# Side-chain swaps in an antibody Fv against Pks11

The target is the alpha-pyrone synthesis polyketide synthase-like protein Pks11, from Actinomycetes.

Target sequence: MAVLGTRSRLYPDSARLMGWDVRETGLRIVLGADVPDLVEANVRADVDEFLAGHEMVRGDVAFWVAHPGGPKVLEALQSSLDVDREALRLTWNSLERVGNLSSASVLHVLADTLRERPPAAGSRGVLLAMGPGFCLECVLLEAR

Starting Fv: VH: QITLKESGPTLVKPTQTLTLTCTFSGFSLDEFGLVMSWIRQPPGKALEWLASIYSSDVKLYNPSLKSRLTVTKDTSKNQVVLTMTNMDPVDTATYYCARMRRSAFDYWGQGTLVTVSS VL: DIQMTQSPSSLSTSVGDRVTITCRASQDVRKFLAWYQQKPGKAPKLLIYDATKLQSGVASRFSGSGSGTDFTFTISSLQPEDVATYFCQQSWYLPFTFGQGTKLEIK

Nothing here has been measured at the bench: both the structures and the effects on binding are computed predictions.

## Round 1: H:Y54V

The first swap puts valine in place of H:Y54 (H: and L: mark the Fv's heavy and light chains, target residues have no prefix, and each chain is numbered sequentially). This CDR-H2 tyrosine lies against E49 and A52 on a target helix.

The variant is predicted to bind much more weakly, and the parent sequence stays as it is. No reliable complex emerges, so there are no new contacts to inspect. Valine is short and branches close to the backbone, and it probably cannot cover the stretch of helix that the ring does.

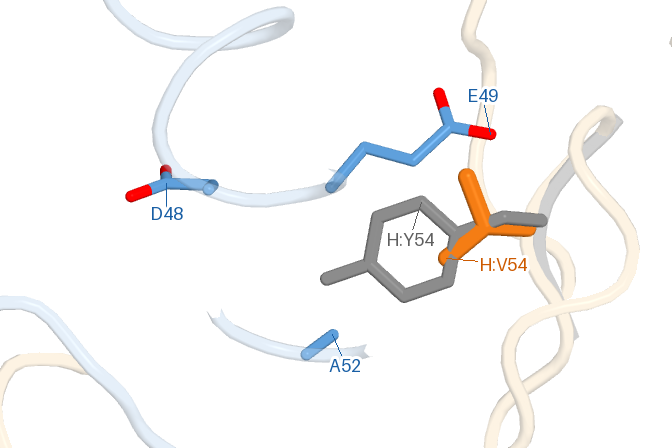
H:Y54V laid onto the earlier design's pose, with the old side chain in gray, the new one in orange, and target residues D48, E49 and A52 in blue. Throughout, dashed lines are the polar contacts of just the one model drawn; some don't hold up in repeat predictions, and the text doesn't count them.

## Round 2: H:Y54D + H:L60F

Here the same tyrosine becomes aspartate, while H:L60, which also rests on A52, becomes phenylalanine.

Together they are expected to hurt badly, and neither is kept. The Fv cannot be placed with confidence. Aspartate removes the ring and would bring a negative charge near E49, which makes it a plausible culprit, but the bulkier residue at H:60 may also contribute.

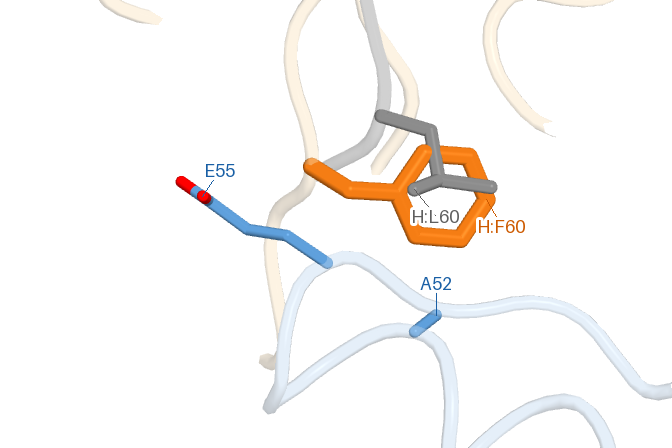
H:L60F with target residues A52 and E55.

## Round 3: H:V58I

H:V58, also in CDR-H2, sits against A52 and G53. Isoleucine lengthens it by one carbon.

Predicted binding is essentially unchanged, so the parent sequence keeps its valine. The isoleucine holds both contacts and also reaches E49. There seems to be room for the extra carbon, though little reward for filling it.

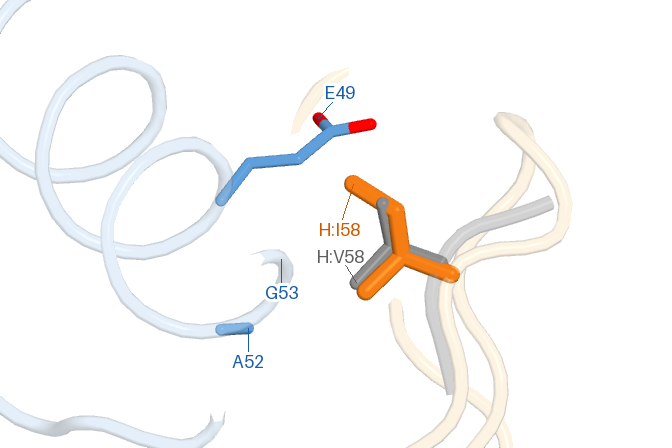
H:V58I beside target residues E49, A52 and G53.

## Round 4: H:G33R + H:S103Q

Arginine replaces H:G33, a CDR-H1 glycine that only grazes A45. In CDR-H3, glutamine replaces H:S103, which hydrogen-bonds to R58.

The pair is expected neither to help nor to hurt, and is not carried forward. Yet a good deal changes. H:R33 forms a salt bridge with D46, hydrogen-bonds to N42 and the backbone of A41, and leans on A45, while H:Q103 retains the bond to R58. Elsewhere, L:W92 gains contact with D82.

Against that, the new arginine sits near the similarly charged R9, H:F32 loses D46, H:V58 loses G53, and H:R102 loses its backbone hydrogen bond to R44. The gains and losses may simply cancel.

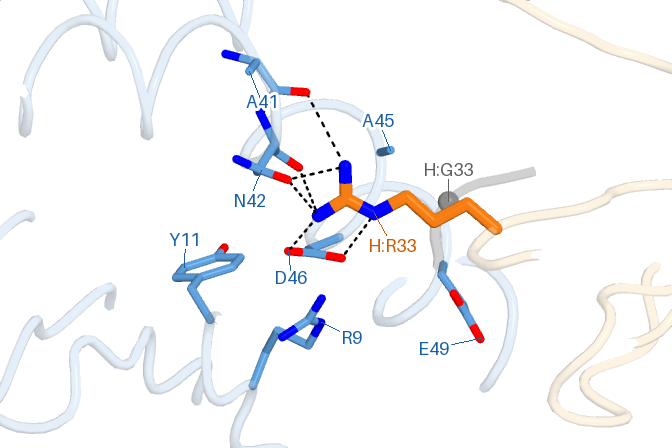
H:G33R among target residues R9, Y11, A41, N42, A45, D46 and E49.

## Round 5: H:S55K + L:D50Q

H:S55, in only marginal contact with E49, becomes lysine. L:D50, the CDR-L2 aspartate that forms a salt bridge with R44, becomes glutamine.

This Fv is predicted to bind far more weakly and is set aside. Its position on the target is uncertain. Neutral glutamine cannot preserve the charge pairing with R44, and lysine might crowd CDR-H2 despite the acidic E49 nearby. Either could explain the loss.

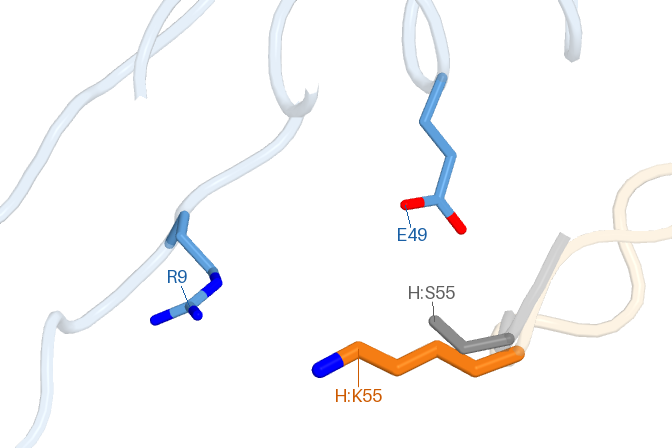
H:S55K with target residues R9 and E49.

## Round 6: H:Y54F

This swap removes just the hydroxyl from the tyrosine that covers E49 and A52.

It is expected to make no real difference, and tyrosine stays. Phenylalanine lies against the same residues and touches D48 as well. Set beside the valine result, this suggests that the ring does the work and the hydroxyl is dispensable.

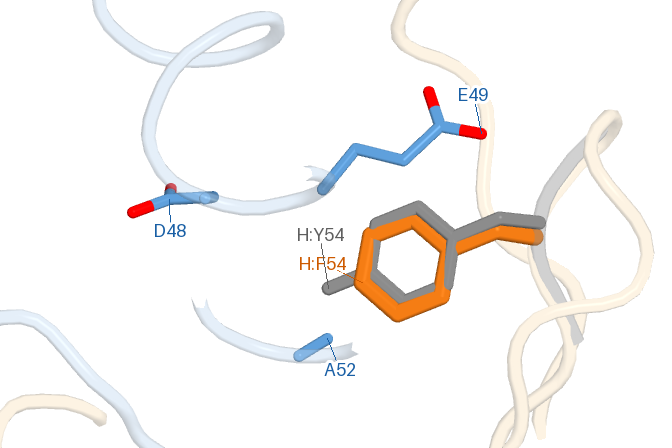
H:Y54F alongside target residues D48, E49 and A52.

## Round 7: H:Y54R

Now arginine takes the tyrosine's place over E49 and A52, offering a positive charge to an acidic stretch of helix.

The swap is expected to hurt, so the parent sequence stands. With no trustworthy arrangement of the complex, the reason is an inference: a long, flexible side chain is probably a poor substitute for a rigid aromatic face, even when its charge complements the surface.

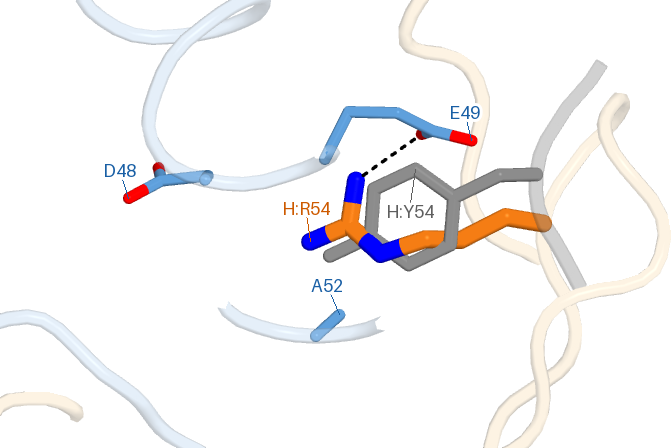
H:Y54R with target residues D48, E49 and A52.

## Round 8: H:R102L + L:Y93N

H:R102 in CDR-H3, which hydrogen-bonds to R44 through its backbone, becomes leucine. L:Y93 in CDR-L3, which rests on G59, becomes asparagine.

The variant is predicted to bind about as well as the parent sequence, and is not adopted. Leucine keeps the backbone bond, which needs no particular side chain, and adds packing against R44. Asparagine merely brushes V57, G59 and D60. Either both positions are tolerant, or a gain at one masks a loss at the other.

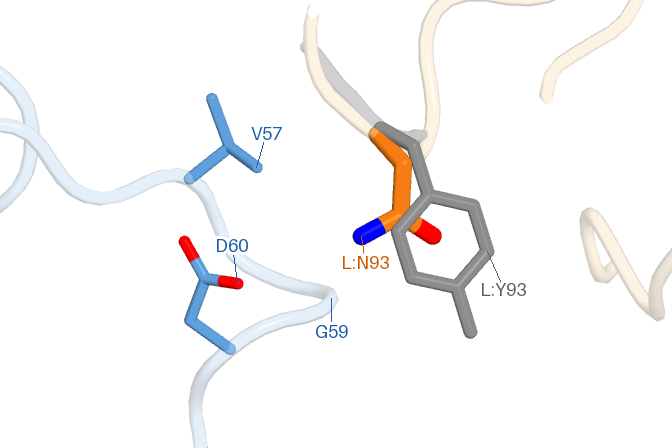
L:Y93N near target residues V57, G59 and D60.

## Round 9: H:S56T

H:S56 hydrogen-bonds to E49 through both its side chain and its backbone. Threonine keeps the hydroxyl and adds a methyl group.

Predicted binding holds level, and serine remains. The threonine still hydrogen-bonds to E49 and now packs against it, but the backbone bond is gone. That looks like an even trade.

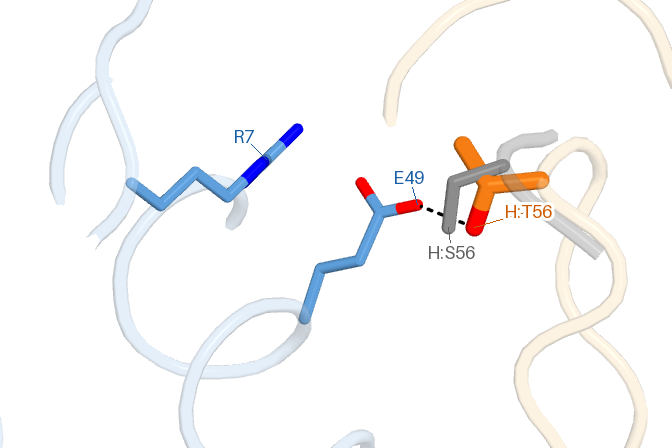
H:S56T with target residues R7 and E49.

## Round 10: H:F32W + H:Y54K

H:F32 in CDR-H1, which lies against R9 and D46, grows to tryptophan. At the same time, lysine replaces H:Y54 over E49 and A52.

The combination is expected to hurt severely and is dropped. It yields no dependable binding geometry. The result fits the other losses of the H:54 ring, although an oversized tryptophan could add to the damage.

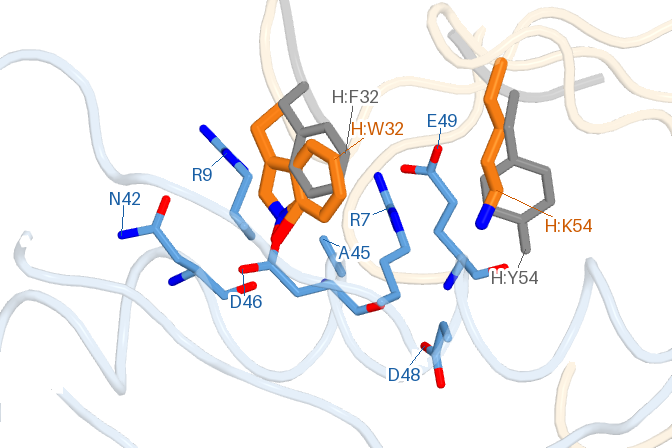
H:F32W + H:Y54K with target residues R7, R9, N42, A45, D46, D48 and E49.

## Round 11: L:F96L

L:F96 in CDR-L3 makes only glancing contact with V57. Leucine keeps the position hydrophobic but makes it smaller.

The resulting Fv is predicted to bind more weakly, and phenylalanine is retained. The variant has no well-defined placement, and so faint an original contact does not explain the loss. This position commonly lies where the heavy and light domains meet, so the ring may support the shape of the binding surface.

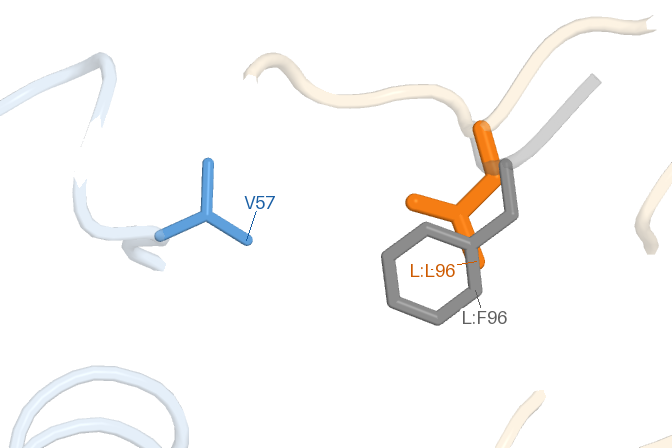
L:F96L next to target residue V57.

## Round 12: H:F32H

Histidine replaces the phenylalanine that rests against R9 and D46.

This swap is expected to help, and it enters the parent sequence. H:H32 both packs against and hydrogen-bonds to R9 and N42, although the D46 contact is absent in this model. The patch is polar, and histidine probably suits it by keeping a flat ring while adding nitrogens that can donate and accept hydrogen bonds.

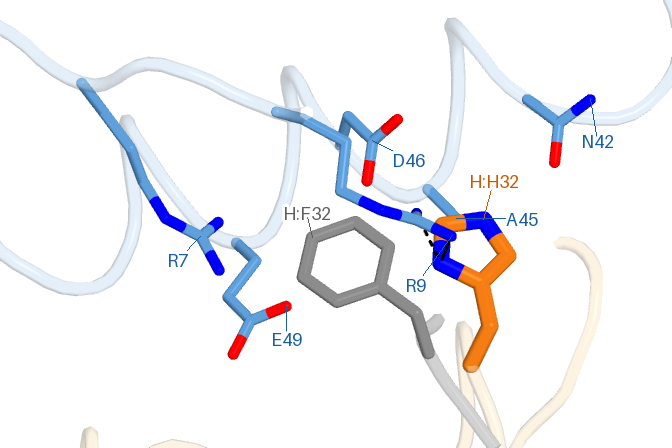
H:F32H among target residues R7, R9, N42, A45, D46 and E49.

## Round 13: H:V58I + L:W92H

On the new parent sequence, isoleucine again replaces H:V58 against A52 and G53. Histidine also replaces L:W92 in CDR-L3, which lies along R58 and G59 and shares a backbone-to-backbone hydrogen bond with G59.

This variant is predicted to bind much more tightly, and both swaps are carried forward. Each new residue keeps the contacts of the old one. The visible gain is in CDR-L1, where L:R30 now forms salt bridges with D82 and D84.

Perhaps the smaller ring lets that loop settle closer to the acidic pair. The neutral result for H:V58I in round 3 points toward the histidine, but that was on a different parent sequence and L:W92H is not tested alone, so the credit belongs to the pair.

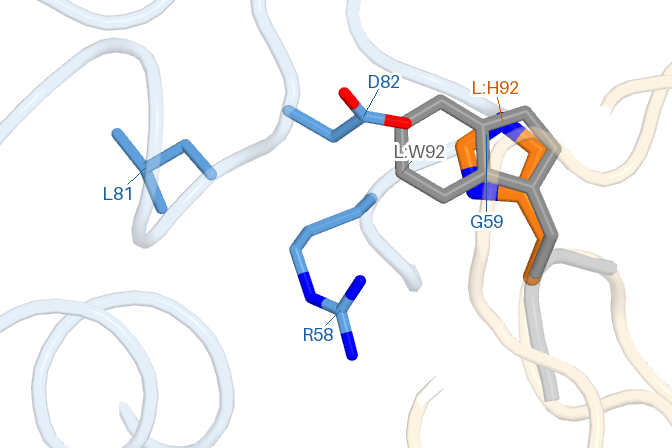
L:W92H with target residues R58, G59, L81 and D82.

## Round 14: H:H32E

In the current parent sequence, H:H32 packs against and hydrogen-bonds to R9, N42 and D46. Glutamate replaces its ring with a negatively charged side chain.

Little change in binding is predicted, and histidine stays. H:E32 touches R9, lacks the histidine's hydrogen bonds, and comes near the negative charge of E49. These contacts do not explain why it fares as well as it does. General attraction to R9 may compensate, and the result cautions against treating those hydrogen bonds as essential.

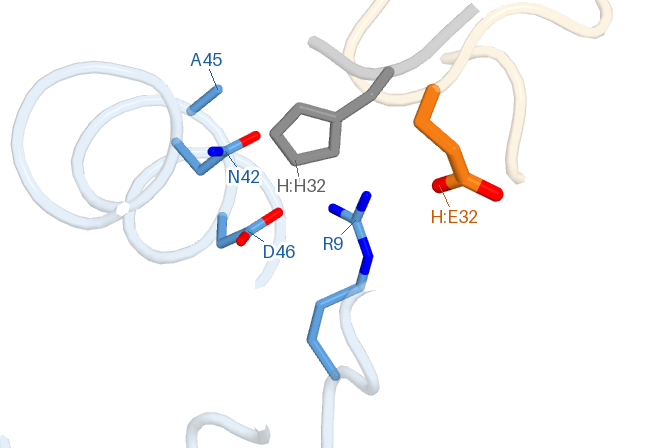
H:H32E with target residues R9, N42, A45 and D46.

## The resulting Fv: H:F32H + H:V58I + L:W92H

The best design is the one from round 13, which is predicted to bind much more tightly than the starting Fv and has a confidently modelled interface.

Final Fv: VH: QITLKESGPTLVKPTQTLTLTCTFSGFSLDEHGLVMSWIRQPPGKALEWLASIYSSDIKLYNPSLKSRLTVTKDTSKNQVVLTMTNMDPVDTATYYCARMRRSAFDYWGQGTLVTVSS VL: DIQMTQSPSSLSTSVGDRVTITCRASQDVRKFLAWYQQKPGKAPKLLIYDATKLQSGVASRFSGSGSGTDFTFTISSLQPEDVATYFCQQSHYLPFTFGQGTKLEIK

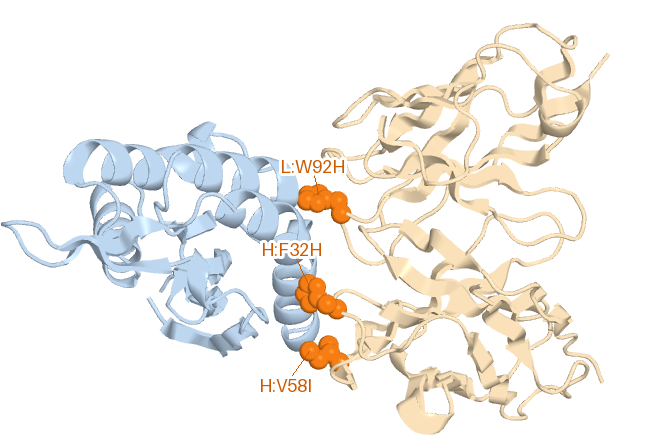
The whole final complex, with the target in pale blue, the binder in pale orange, and the side chains from H:F32H, H:V58I and L:W92H as orange spheres.

## What Pks11 wants from a binder

The predictions most consistently favor an aromatic ring at H:54, either tyrosine or phenylalanine, over E49 and A52. Around it, a small hydroxyl side chain at H:56 bonds to E49, while aliphatic residues at H:58 and H:60 cover A52. At H:32, facing R9, N42 and D46, they favor a polar residue: histidine is preferred to phenylalanine, and glutamate does about as well as histidine.

On the light chain, they favor histidine at L:92 against R58 and G59, at least together with H:I58, and phenylalanine at L:96 beside V57. The final model also rests L:F32 against R44, R58 and D82, and pairs L:R30 with D82 and D84, L:D50 with R44, and H:K66 with E55. These look worth preserving, though none is tested by a swap of its own.

The predictions argue against losing the ring at H:54, even for a complementary charge, against shrinking L:F96 to leucine, and against H:S55K + L:D50Q. They also give little reward for extra contacts that come at the expense of existing ones, so a swap is best judged across the whole interface.